# Binding an exposed strand edge on an Lrp/AsnC regulator

An exposed β-strand edge poses two chemical problems at once. Its backbone needs hydrogen-bond partners in the correct register, while the nonpolar side chains beside it need a cover that also accommodates their charged neighbours. Here the strand belongs to leucine-responsive regulatory protein, an Lrp/AsnC family transcriptional regulator, and a 66-residue minibinder meets it with a strand and a helix. All structures and changes in binding are computed, not measured.

Target sequence: MSDAKMSMDRKDREIIRELQADGRMSNQELAAKVNLSPSPCLRRLRNLENEGIIKGYGVEVDAQAYGLPITVFARVELDKHSADVVSNFEQHIEFAEQVLECYVMTGVSDYLLKIVVADLHAYEVFVRKVLHPIGSIASIDTSFAYGTVKKTGIFPRI

Starting binder sequence: MTRKEIMLSILEQAKPFAPGLRAYFAEEKKKTGVEWTVVLSVIPNPAGLPDGDGLRIRVIFKKQPQ

Folding the sequences together gives this model.
Amino acid sequence: MSDAKMSMDRKDREIIRELQADGRMSNQELAAKVNLSPSPCLRRLRNLENEGIIKGYGVEVDAQAYGLPITVFARVELDKHSADVVSNFEQHIEFAEQVLECYVMTGVSDYLLKIVVADLHAYEVFVRKVLHPIGSIASIDTSFAYGTVKKTGIFPRI
Amino acid sequence: MTRKEIMLSILEQAKPFAPGLRAYFAEEKKKTGVEWTVVLSVIPNPAGLPDGDGLRIRVIFKKQPQ
Repeated sequence: MSDAKMSMDRKDREIIRELQADGRMSNQELAAKVNLSPSPCLRRLRNLENEGIIKGYGVEVDAQAYGLPITVFARVELDKHSADVVSNFEQHIEFAEQVLECYVMTGVSDYLLKIVVADLHAYEVFVRKVLHPIGSIASIDTSFAYGTVKKTGIFPRI
Repeated sequence: MTRKEIMLSILEQAKPFAPGLRAYFAEEKKKTGVEWTVVLSVIPNPAGLPDGDGLRIRVIFKKQPQ
């Protein structure tokens, strides 16, 4: 018997986009913005949370003010692509706090990592003490972000 | 800071970076026999624009085949 889960509709997407812009918005303010009464708005919000569509709430922080002004993008290629090598690499990345994001890539590299560090010396230490010891890395191609043109957490309308 | 100032700061920090990793991997080669190369690539104005002030900095660490 199939699970009767509620599918996402346009109002749900409007709610999501408003919260992505201001996650501390009151339910009354949210309801007004998406043209709903407070009660149905809250019901929709609770459903999105209970179903795991809204995974949580966070805060955006100025990385430079926090002490991590250097963002690094590293393209990583592994020696082998067996399940145990892949699993071991990915597990090490899960524990690496400097790695904010890690994607499995279909392009010329196996992974793309987004890393934040205080300076390039800290990145050198990260390579020596975190990445190299994994043992399965064949190459790391490092690029440094020196400007942010756009960074948004708000999904496009669909 | 401006993008140019940030780029120049990264470039200055990168100068000792590649030699440091080369020294580290040279010692690792003595211990393990595995050779790594470190390539620092710096390309000013990579887009080729008349007033371009962009900078491409790449650091590539590559395990050498045995």

Each trial mutates the parent, meaning the best design so far. Residues named below with numbers up to 66 are the binder's; those with higher numbers are the target's.

## The paired strand and the helix beside it

Trial 1 is Y24W/V59H/K62Y. In the parent, helix residue Y24 lies against target R128 and hydrogen-bonds to H132. On the second strand, V59 pairs with the backbone of T142 and touches F144, while K62 rests on S139. This binder is predicted to bind far more weakly than the parent. It yields no reliable pose. Histidine may fit poorly beside F144, but any of the three mutations could be responsible.

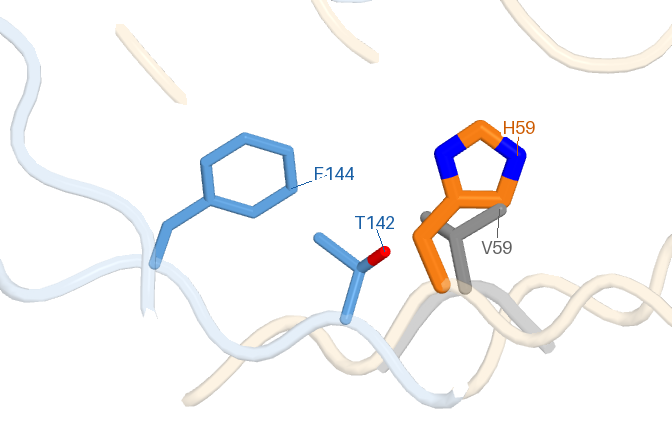
V59H beside target T142 and F144, with the old side chain gray, the new one orange and target residues blue. Only one of the repeated predictions is pictured each time, with dashes for its possible hydrogen bonds; only those that persist from model to model count as bonds in the text.

Trial 2, R3E, reverses a charge at the start of the helix, where R3 touches target Y146 and G147. The variant is predicted to perform on par with the parent, which is retained. E3 touches only G147, suggesting that neither the positive charge nor this contact with Y146 is essential.

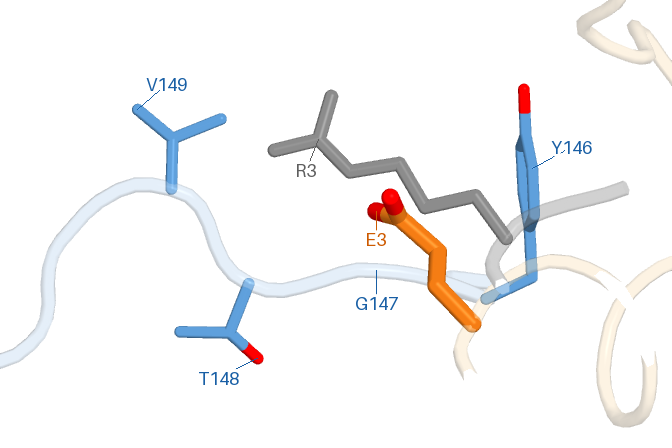
R3E with target Y146, G147, T148 and V149.

Trial 3 is R3L/F17Y/F61L. Besides R3, it alters two aromatics: helix residue F17, against target L120, Y123 and E124, and strand residue F61, against Y123, V127 and I140. The variant is expected to bind less tightly than the parent. Its placement is uncertain, so contacts cannot explain the loss.

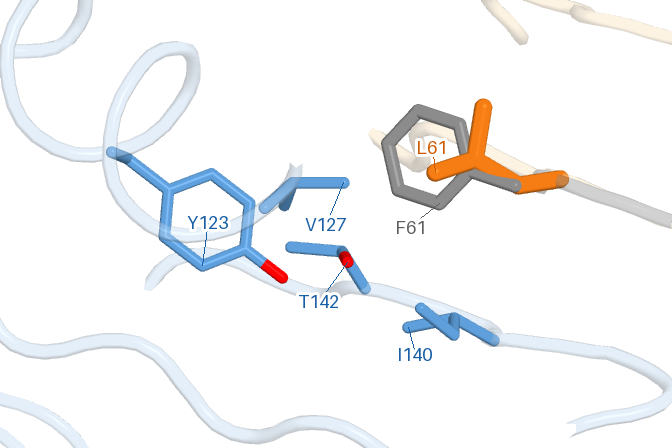
F61L among target Y123, V127, I140 and T142.

Trial 4, F17I/L21Y/E28D, runs along the helix face, from F17 through L21, which touches target E124 and R128, to E28, which touches H132. Predicted binding is much weaker than the parent's. No dependable structure emerges. Branching at 17, added bulk at 21 and shorter reach at 28 could each disturb the fit.

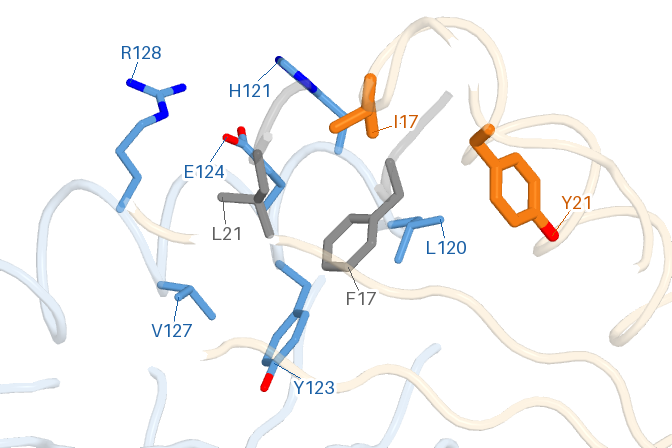
F17I and L21Y facing target L120, Y123, E124, V127 and R128.

Trial 5 is I6L/A14L/I57Q. On the helix, I6 contacts target Y146 and A14 grazes L120; on the strand, I57 sits against F144. The variant performs worse than the parent in the prediction. The pose is unresolved, though crowding at 14 and a polar amide beside F144 are plausible costs.

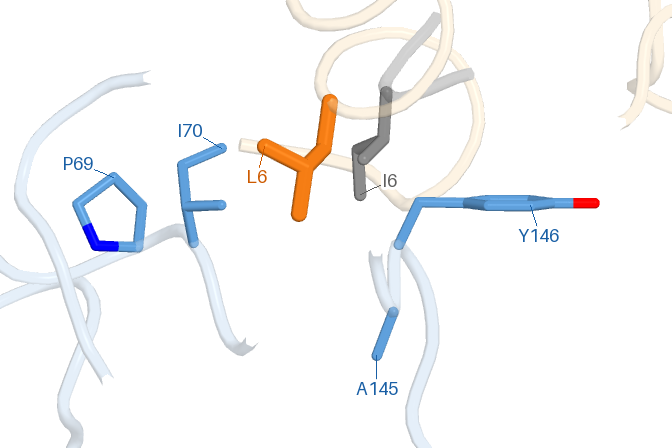
I6L near target P69, I70, A145 and Y146.

Trial 6 is I10V/Q13M/K63Q. Helix residue I10 nestles among target I70, L120, F144 and Y146, Q13 hydrogen-bonds to the L120 backbone, and strand residue K63 forms a salt bridge with D79. The variant is modelled as binding less tightly than the parent. It has no trustworthy pose. The mutations give up nonpolar bulk, a hydrogen-bonding amide and a charge, and their effects cannot be separated.

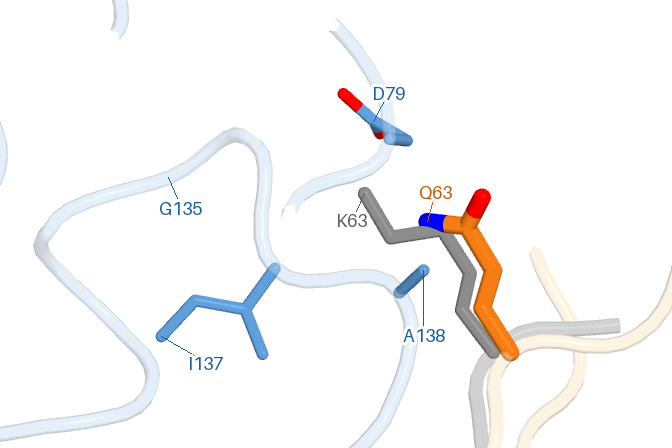
K63Q with target D79, I137 and A138.

## The nonpolar centre and the loop

Trial 7, F17L, replaces the ring lying against target L120, Y123 and E124 with a smaller aliphatic group. This binder is predicted to bind far more strongly than the parent and becomes the new parent. L17 touches only E124. Nearby, L21 trades target R128 for V127 and I10 loses L120, while loop residue G48 gains a backbone hydrogen bond to Y146. Leucine probably lets the helix settle where the rigid ring fits awkwardly: touching more residues need not mean fitting better.

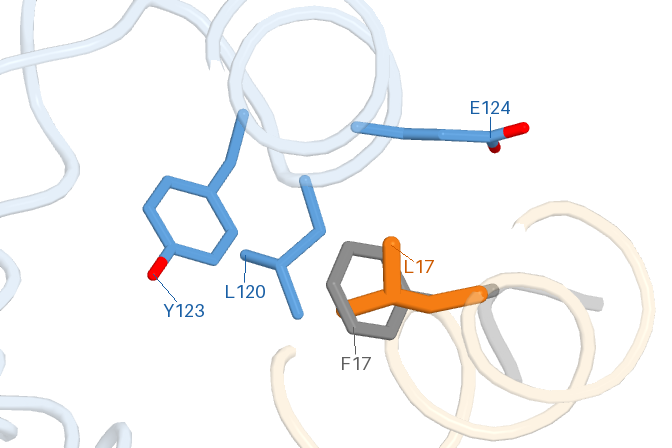
F17L against target L120, Y123 and E124.

Trial 8 is F25R/V59A/I60Y. Helix residue F25 leans on target H132, while strand residues V59 and I60 touch F144 and D141, respectively. The variant is predicted to perform far worse than the parent. It cannot be placed reliably. Lost cover over H132 and F144 may contribute, as may alanine's weaker preference for strands.

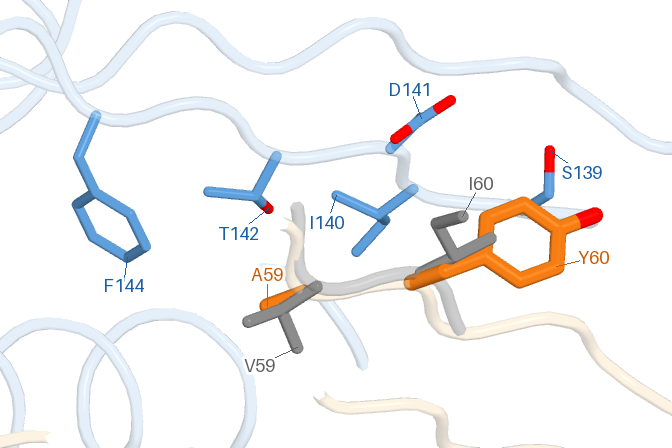
V59A and I60Y along target S139, I140, D141, T142 and F144.

Trial 9, G48L, adds a side chain to the loop glycine whose backbone bonds to target Y146. The variant is expected to bind about as tightly as the parent and is not kept. L48 preserves the bond and also rests against Y146, apparently for little net benefit.

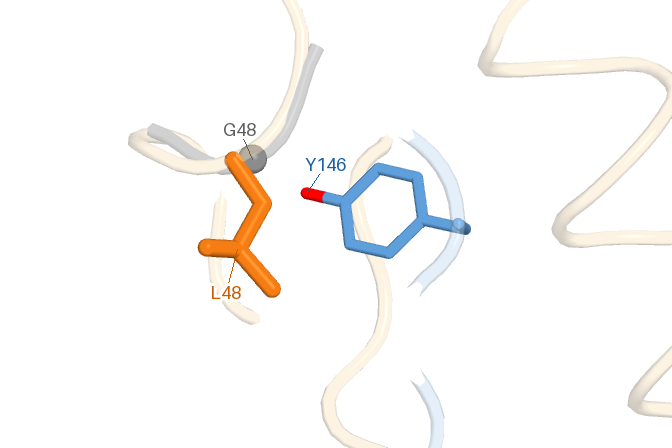
G48L beside target Y146.

Trial 10 is F61M. The phenylalanine contacts target Y123, V127 and I140, and its backbone pairs with I140. This binder is computed to bind about as strongly as the parent, which stays. M61 retains V127, I140 and the pairing, though its Y123 contact and the G48 bond to Y146 disappear. A flexible nonpolar chain seems an adequate substitute for the ring.

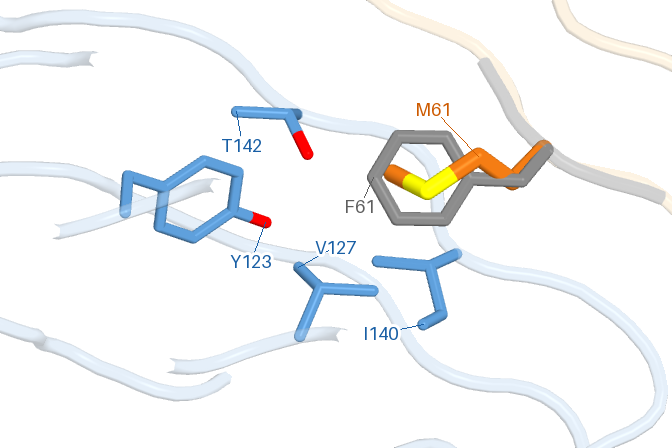
F61M with target Y123, V127, I140 and T142.

Trial 11, F61R, puts a charge into the same site among target Y123, V127 and I140. Predicted performance is far worse than the parent's. The pose shifts, and R61 forms a salt bridge with D79 and pairs with A138 instead of I140. Binder W36 loses I137 and A138, although L49 and L55 pick up Y146 and F144. The likely cause is the cost of burying a charge, which the rearranged contacts do not repay.

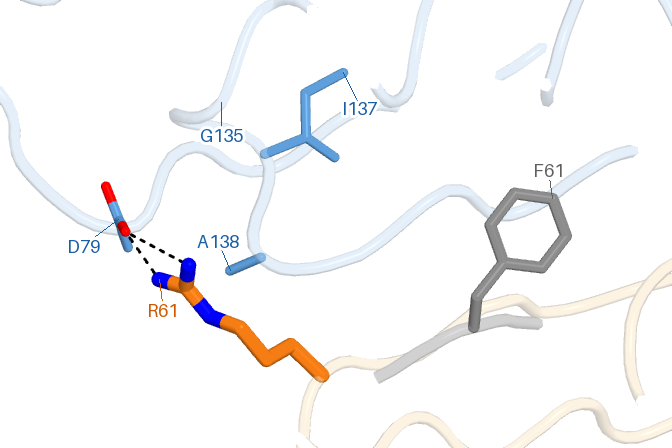
F61R near target D79, I137 and A138, with the old binder laid onto the new pose.

Trial 12, L17Y, puts an aromatic ring back where leucine touches target E124. The variant is predicted to bind much less tightly than the parent. No credible pose results, but together with F17L this suggests that the position has too little room for a ring.

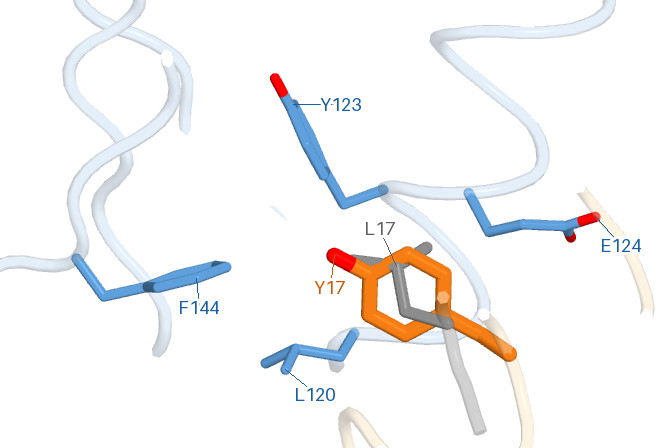
L17Y among target L120, Y123, E124 and F144.

Trial 13 is I6M/G48L/F61I. I6 touches target Y146, the G48 backbone bonds to that same tyrosine, and F61 covers Y123, V127 and I140. This binder is predicted to bind more strongly than the parent, and all three mutations are carried forward. M6 and L48 maintain the Y146 interactions, I61 keeps V127 and I140 but not Y123, and E28 gains a hydrogen bond to H132. Isoleucine's preference for strands and methionine's flexibility may help, but neither is tested alone, and G48L by itself makes little difference.

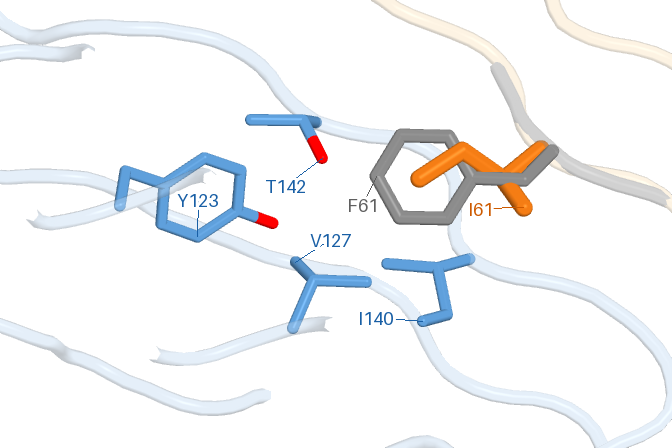
F61I facing target Y123, V127, I140 and T142.

## The Y146 patch and the D79 salt bridge

Trial 14, M7Q, makes a helix residue touching target Y146 more polar. In the prediction, the variant performs on par with the parent and is not adopted. Q7 still meets Y146, and the backbone bond to that tyrosine passes from binder L48 to L55. Position 7 may be exposed enough to accept an amide.

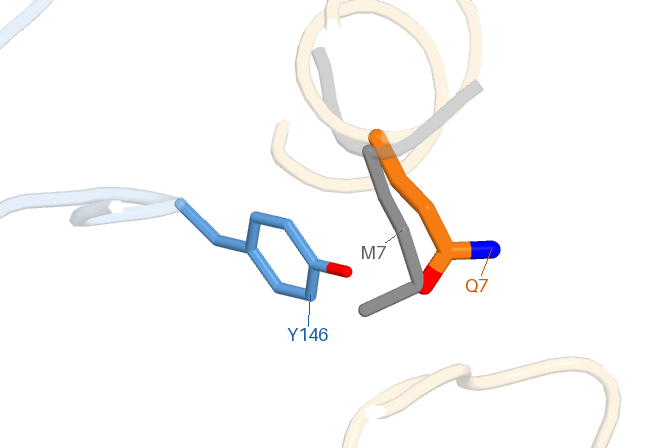
M7Q next to target Y146.

Trial 15 is M7L/I10L/K63R. M7 touches target Y146, I10 touches F144 and Y146, and K63 bridges to D79 while pairing with A138. The variant is expected to bind about as tightly as the parent, which remains in place. L7 keeps Y146, L10 additionally reaches I70 and L120, and R63 preserves both bridge and pairing. However, L48 loses its bond to Y146 and I61 loses V127, so gains and losses may cancel.

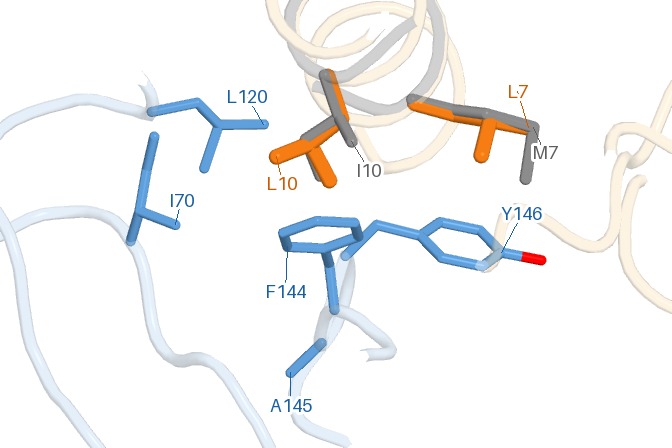
I10L and M7L with target I70, L120, F144 and Y146.

Trial 16 is R3M/L21A/K63I. R3 now touches target Y146, L21 lies across E124 and V127, and K63 is the partner of D79. Computed binding is far weaker than the parent's. The pose is uncertain, but alanine probably leaves a gap over V127, and isoleucine cannot form a salt bridge. Their individual costs are unknown.

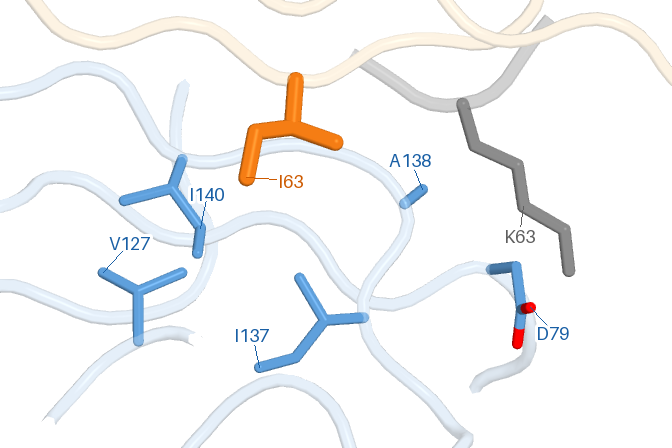
K63I near target D79, I137 and A138, with the variant laid onto the earlier design's pose.

## The two faces of the strand

Trial 17, I61S, puts a small polar group where isoleucine contacts target V127 and I140. The variant is predicted to perform worse than the parent. S61 keeps the backbone pairing with I140 but loses both packing contacts. Although L17 gains Y123, binder E28, L48 and V59 each lose a hydrogen bond. Pairing at 61 apparently benefits from nonpolar bulk alongside it.

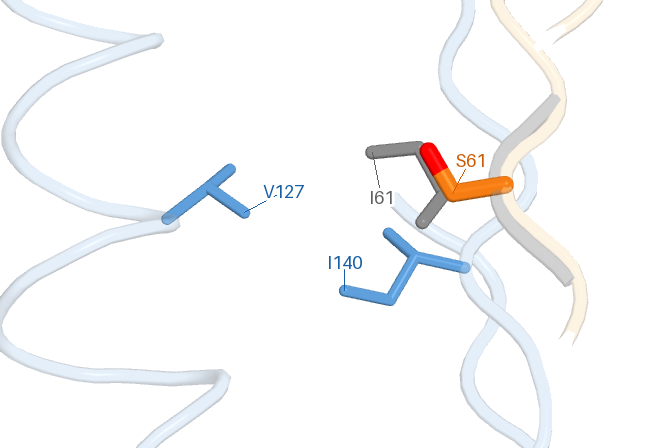
I61S beside target V127 and I140.

Trial 18 is E28T/L48F/V59K. E28 hydrogen-bonds to target H132, the L48 backbone bonds to Y146, and V59 pairs with T142 while touching F144. The variant is expected to bind far less tightly than the parent. No reliable complex is obtained. A charge beside F144 is a plausible cause, though the other mutations may share the blame.

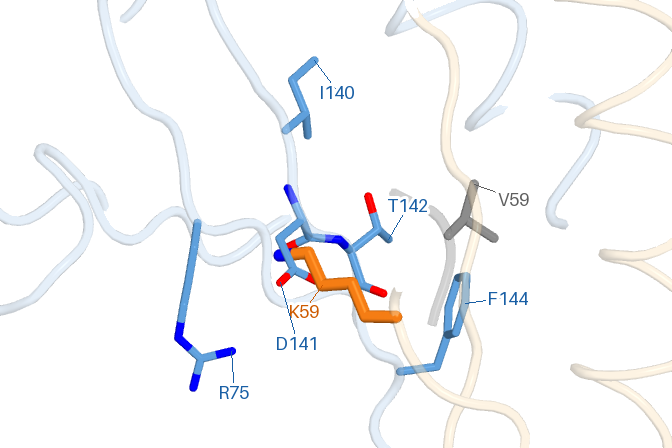
V59K near target R75, T142 and F144, with the variant laid onto the earlier design's pose.

Trial 19, I60T, changes a strand residue that only brushes target I140 and D141. This binder is predicted to bind about as strongly as the parent and is not kept. T60 contacts D141, L17 gains Y123, and Y24 replaces E28 as the hydrogen-bond partner of H132. Because strand side chains alternate, 60 points away from the face bearing 59 and 61, which probably explains its tolerance of a polar, β-branched residue.

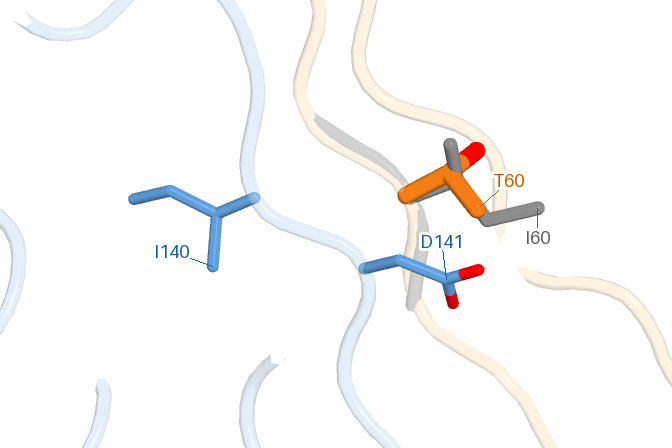
I60T with target I140 and D141.

## The whole interface

The best design is that of trial 13. It carries I6M/F17L/G48L/F61I and is predicted to bind far more strongly than the start.

Final binder sequence: MTRKEMMLSILEQAKPLAPGLRAYFAEEKKKTGVEWTVVLSVIPNPALLPDGDGLRIRVIIKKQPQ

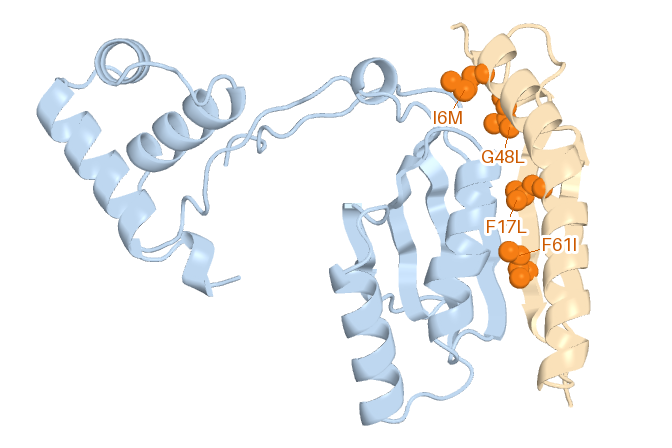
The final complex, with the target pale blue, the binder pale orange and side chains that differ from the start as orange spheres.

The predictions favor a binder whose strand pairs through positions 59, 61 and 63 with target T142, I140 and A138, while its helix covers the adjoining surface. The clearest side-chain preferences are leucine at 17 and a sizeable nonpolar residue at 61, where isoleucine, phenylalanine and methionine all serve. Aromatic rings at 17 and arginine or serine at 61 are best avoided.

The favored models also place nonpolar residues at 6, 10, 57 and 59 over target F144 and Y146, and leucine at 21 over V127. Binder Y24, F25, E28 and W36 surround H132, and positive charges at 58 and 63 meet D141 and D79. Evidence here is less direct, but every combination that replaces V59 or L21, or removes the charge at 63, weakens predicted binding. Positions 3, 7, 48 and 60 each accept a single substitution with little predicted effect, making them the likeliest places to allow variation.